The starting design was a 120-residue nanobody, modelled against a bacterial CENP-V/GFA domain-containing protein.

Target: MTLEGGCYCGTVRYAAGGTPGLKAECHCRECQYITGGGPNYFMMMPVAEFSYTRGAPARFTRDDIPNPVTREFCPKCGTHLATRIPGLPTLVLKVGGLDDPAQYGKPGTAIYLCDAQPFHMVPDGIVRFETVPGA

Starting nanobody: QVQLVESGGGVVQPGRSLRLSCAASGFRSRFSIMGWYRQAPGKQRELVASIRTENGKTNYADSVKGRFTISRDNSKNTMYLQMNSLKPEDTAVYYCAKIDPELLIIWDYWGQGTQVTVSS

Here is the predicted structure of the unmutated complex.
Amino acid sequence: MTLEGGCYCGTVRYAAGGTPGLKAECHCRECQYITGGGPNYFMMMPVAEFSYTRGAPARFTRDDIPNPVTREFCPKCGTHLATRIPGLPTLVLKVGGLDDPAQYGKPGTAIYLCDAQPFHMVPDGIVRFETVPGA
Amino acid sequence: QVQLVESGGGVVQPGRSLRLSCAASGFRSRFSIMGWYRQAPGKQRELVASIRTENGKTNYADSVKGRFTISRDNSKNTMYLQMNSLKPEDTAVYYCAKIDPELLIIWDYWGQGTQVTVSS
């Protein structure tokens, strides 16, 4: 399956192939800053089947921790599209950039609930973690 | 290089207290979670307590609320777990961890663990 998406202004576009791995909603404070207060709805997609098809994203990487992730976003409109994780063959694809976000369906997992705000409504029937699976 | 070193474990009787320390080195972080995990034999590792480095907000497992207190000394880059009213079910290896949510993987920043045994 091939998913297509891009930023709000159209400057940066992508195609993402392959089978989604983990589909989750992340409630960490870092994601709240990126989303404007909500959880980050995302799915893990194969790096090998992901490419930018128009434009190039701007990138942000923290300089105060070892091996930080790199967040990719449109340099013009600020839409966050993807996050790269060092050493992993999958990336975080953020749902908001999809041309058809309904293709996401729903998350199976909520992570970093230790940071959740009172206004975050976690659906019944999904697996919940205070941080991440296996921890 | 990031290093986390736990200390303060031991063997104690039920109802007594222990204080665990986690000395951290090799990083400065404005936004992260530091936490204590424990693993009893044959069980999965579980989060016991956590603290956000930027604002000090704490979180506790239900099984330890009111008995354990996590704290951090920013000047010494040291995290503490004060464990009061210890019970036999608190017996486990306790690990400190630095968790950066942006990494999705927390294995990179674990200590070696310190044993806590609560028995009469």

With each chain numbered sequentially, the nanobody's CDR3 supplied most of the contacts. It set P101 against the target's C28, E30 and Y112, and paired E102 with the target's R62 and R71. From CDR2, R52 reached the target's acidic E30 and D115, while CDR1 and the framework widened the footprint. All structures and binding effects here are a prediction model's computed judgments, not measurements. Each round modified the best design so far, the incumbent.

Round 1 combined K98H and E102Y in CDR3, and much predicted affinity was lost. K98 had only grazed the target's I65, whereas E102 had held two salt bridges. The model could not place the variant reliably. Putting a bulky, neutral ring beside two arginines is the likelier culprit, although the changes were not separated.

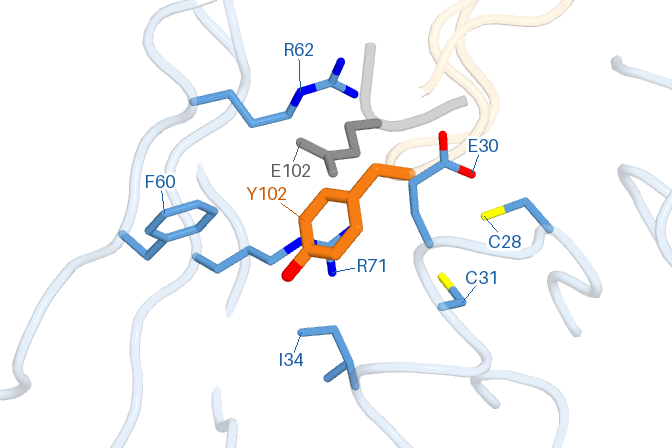
E102Y, laid onto the earlier pose, with the old side chain gray, the new one orange and target residues including E30, R62 and R71 blue. Here and below, any dashes link polar atoms that lie close in one sampled model; the text counts only contacts that most of the models share.

Given E54W in round 2, the model expected greatly diminished binding. This CDR2 glutamate had only brushed the target's R29, yet with tryptophan no convincing complex emerged. Perhaps its negative charge helped at a distance, or the large ring did not fit.

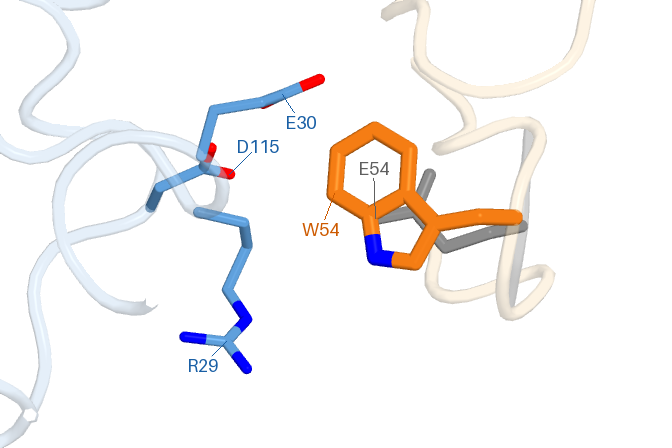
E54W near the target's R29, E30 and D115.

Round 3's R52Y variant was predicted to bind far worse. Arginine had rested against the target's R29 while forming salt bridges to E30 and D115. Tyrosine offers those acids no positive charge, which may be why its binding position became uncertain.

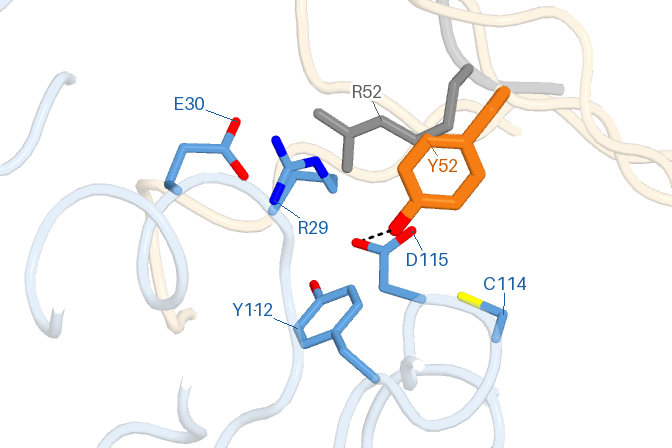
R52Y with the target's R29, E30 and D115.

Round 4 paired L104Y with W107I in CDR3, and predicted affinity rose. Where leucine had leaned on the target's I85, tyrosine also reached F42 and V92. W107 had lacked a consistent partner, and isoleucine just skimmed the target's T131. Nearby, E102 picked up the target's I65, while L103 left its P68. Fuller coverage of a hydrophobic patch by the ring is a plausible explanation, but the credit belongs to the pair. Both entered the new incumbent.

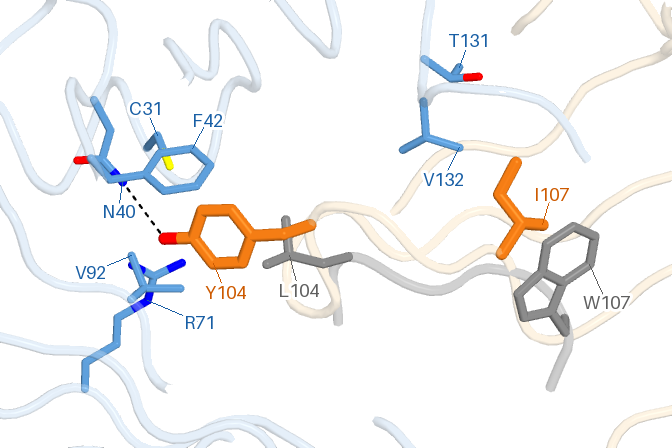
L104Y and W107I among target residues including F42, V92 and T131.

With R52N in round 5, the model expected much weaker binding and found no dependable pose. Asparagine can form hydrogen bonds, but it is short and neutral, so it presumably could not replace arginine's bridges to the target's E30 and D115.

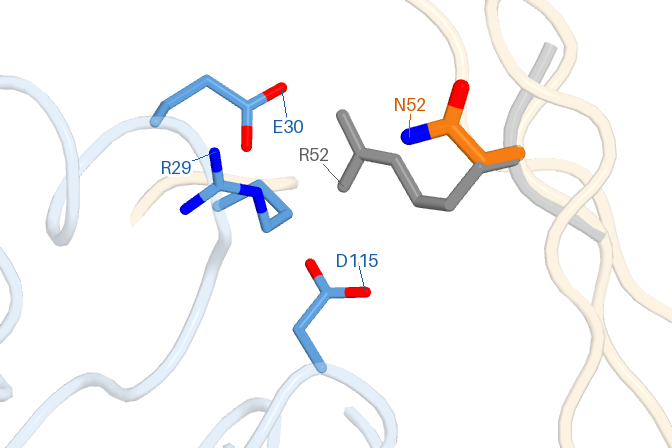
R52N, laid onto the earlier pose, beside the target's R29, E30 and D115.

Round 6's P101R variant was predicted to bind far worse. Proline had nestled against the target's C28, E30 and Y112, and the arginine version could not be placed with confidence. Proline is compact and restricts the backbone, so the change may have both crowded the site and loosened CDR3.

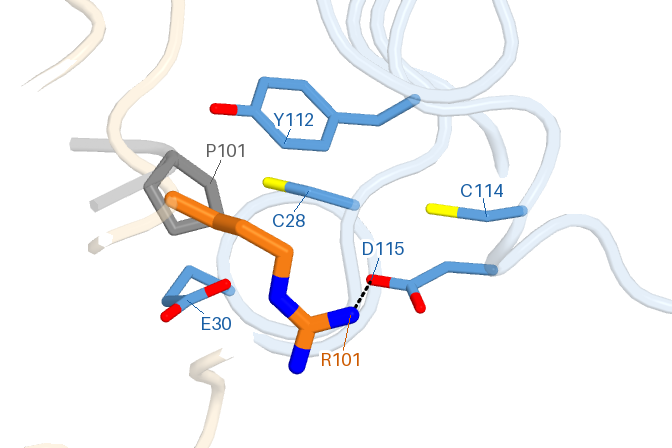
P101R with the target's C28, E30 and Y112.

As a result of L103K in round 7, the design gained predicted affinity. This CDR3 leucine had made only glancing contact with the target's N67, whereas lysine hydrogen-bonded to the backbone of P66 and N67. An amine on a flexible chain likely suits those carbonyls better than a hydrocarbon does. Elsewhere, I105 gained the target's V132, and E102 traded its bridge to the target's R71 for a hydrogen bond to the backbone of V69. This became the incumbent.

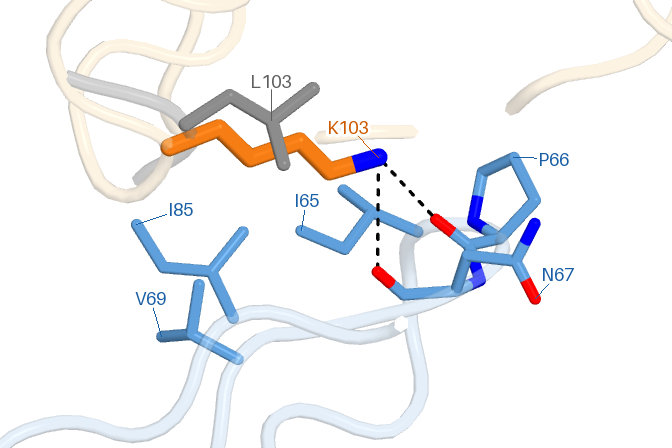
L103K alongside the target's I65, P66 and N67.

Given E102N in round 8, the model expected diminished binding. Glutamate had formed a salt bridge with the target's R62 and lain against I65 and V69. Asparagine instead met the target's E30 and hydrogen-bonded to R71, while the binder's F31 and K103 each lost a hydrogen bond. A neutral amide seems a poor substitute for an acid near these arginines.

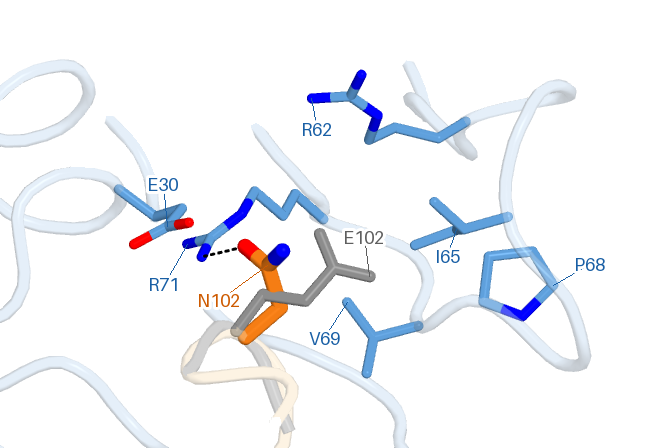
E102N among the target's E30, R62, V69 and R71.

Round 9's R52F variant was predicted to bind worse. Phenylalanine settled against the target's C114 and D115, but both salt bridges were gone, again suggesting that charge matters here. The drop was milder than with tyrosine or asparagine, though those were tried on earlier incumbents.

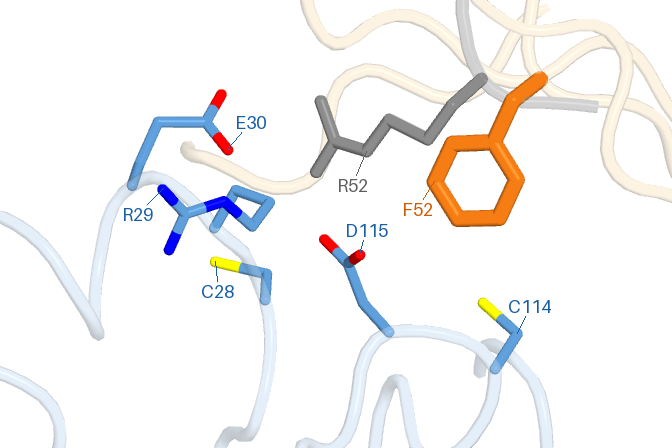
R52F near the target's E30, C114 and D115.

Round 10 made E102D, and predicted affinity rose sharply. Aspartate keeps the charge on a side chain one carbon shorter. It formed salt bridges with both R62 and R71 of the target, where the incumbent's glutamate had held only R62, and its backbone hydrogen-bonded to that of V69. Next door, K103 gained the target's I65 and Y104 its M44. The aspartate also sat close to the target's like-charged E30, a cost the two arginines apparently outweighed. The change was kept.

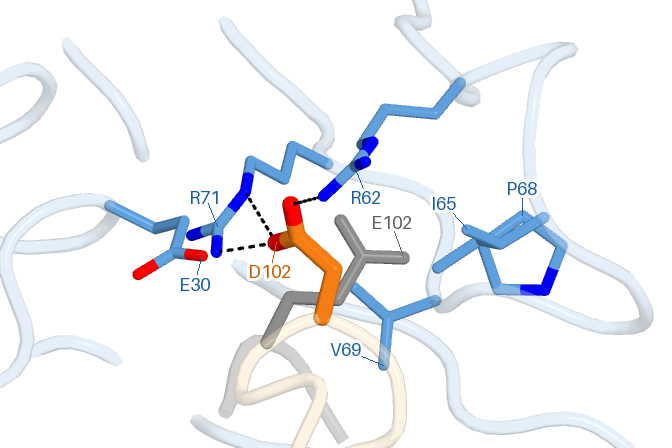
E102D among the target's E30, R62, V69 and R71.

With I33V in round 11, the model expected greatly diminished binding. This CDR1 isoleucine had lightly touched the target's Y112, C114 and D115, while valine, one carbon smaller, brushed only D115. Such faint contacts do not explain so large a drop.

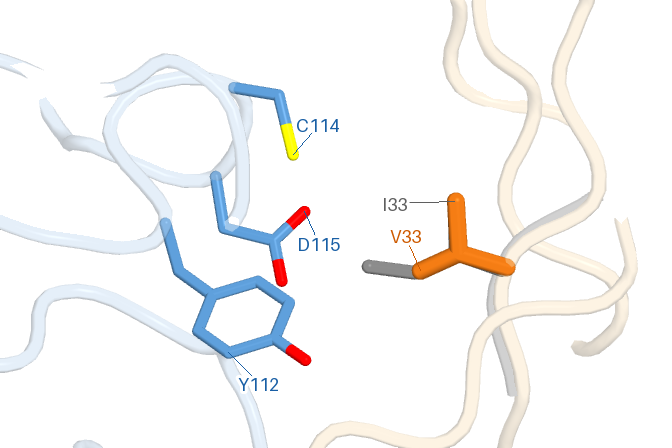
I33V beside the target's Y112, C114 and D115.

Round 12 tried P101R on the updated incumbent, and the variant was expected to bind far worse. Proline's contacts with the target's C28, E30 and Y112 again gave way to an uncertain pose. Having D102 and K103 as neighbors had apparently done nothing to accommodate arginine.

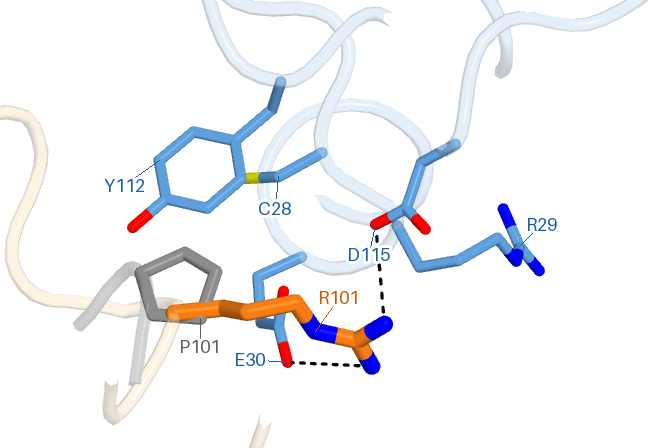
P101R near the target's C28, R29, E30 and Y112.

As a result of R52H and P101N in round 13, much predicted affinity was lost. Mostly neutral histidine replaced the partner of the target's E30 and D115, and flexible, polar asparagine replaced the ring lying against its C28 and Y112. No reliable complex emerged, and either change or both could be responsible.

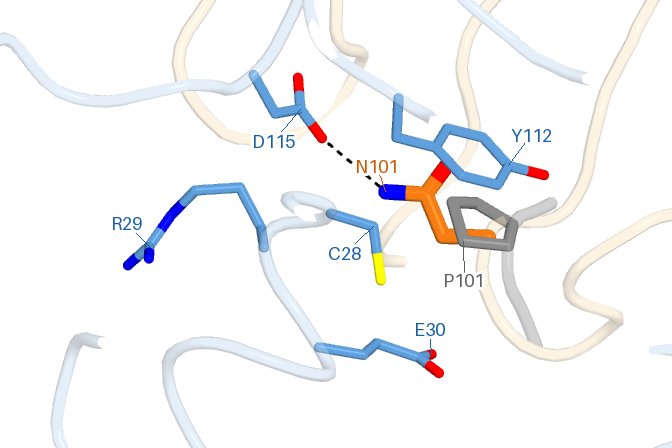
P101N with the target's C28, E30 and Y112.

Given S32Y in round 14, the model expected far weaker binding. Neither side chain consistently touched the target. However, its CDR1 neighbor F31 lost contact with the target's E30 and Y33, along with a backbone hydrogen bond to R62. The larger residue may have acted indirectly by reshaping the loop.

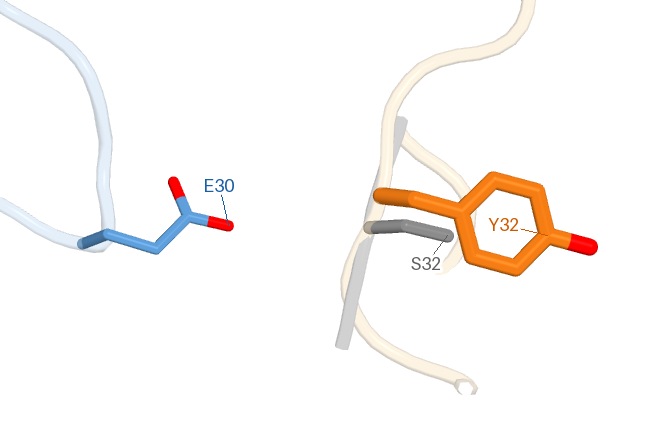
S32Y with the target's E30.

Round 15's N59A variant was predicted to bind far worse. At this CDR2 position, both asparagine and alanine rested on the target's C114, so the local contact explains little. The binder's K57 gained hydrogen bonds to the target's backbone, while F31 lost the target's E30 and Y33, and Y37 lost its A135. Removing the amide may have shifted how the whole nanobody sat.

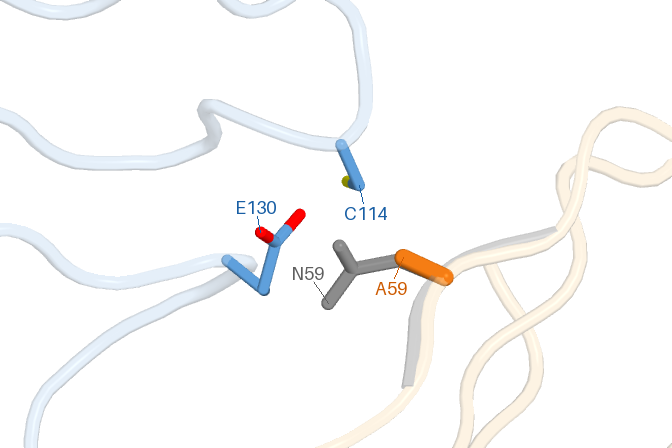
N59A, with the old binder laid onto the new pose, beside the target's C114 and E130.

The best design overall came from round 10, carrying E102D, L103K, L104Y and W107I, all in CDR3. Its interface was modelled with confidence, and it was predicted to bind far better than the start.

Final nanobody: QVQLVESGGGVVQPGRSLRLSCAASGFRSRFSIMGWYRQAPGKQRELVASIRTENGKTNYADSVKGRFTISRDNSKNTMYLQMNSLKPEDTAVYYCAKIDPDKYIIIDYWGQGTQVTVSS

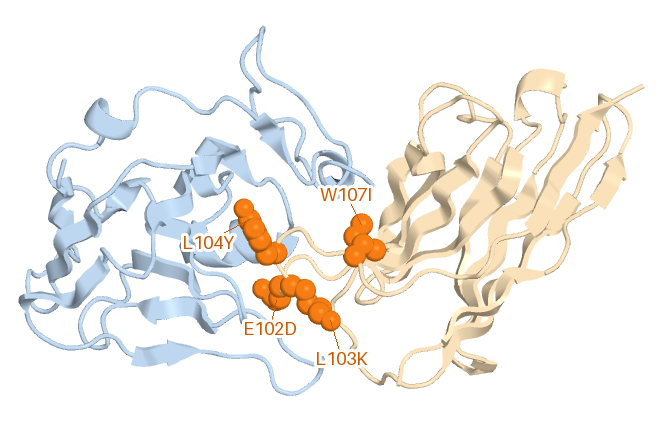
The final complex, with the target pale blue, the binder pale orange and side chains that differ from the start as orange spheres.

Against this target, the predictions favor two charged anchors: arginine at binder position 52 for the target's E30 and D115, and an acid at 102, preferably aspartate, for its R62 and R71. They favor compact proline at 101 against the target's C28, E30 and Y112, and lysine at 103 to donate a hydrogen bond to the backbone of its P66. Tyrosine at 104 and isoleucine at 107 are supported as a pair, the first covering the target's hydrophobic F42, M44, I85 and L88, and the second meeting its V132.

The same predictions argue against neutralizing either anchor, replacing P101, putting large aromatics at binder positions 32 or 54, or trimming the binder's I33 or N59. Even side chains that hardly met this target could be costly to change in the model.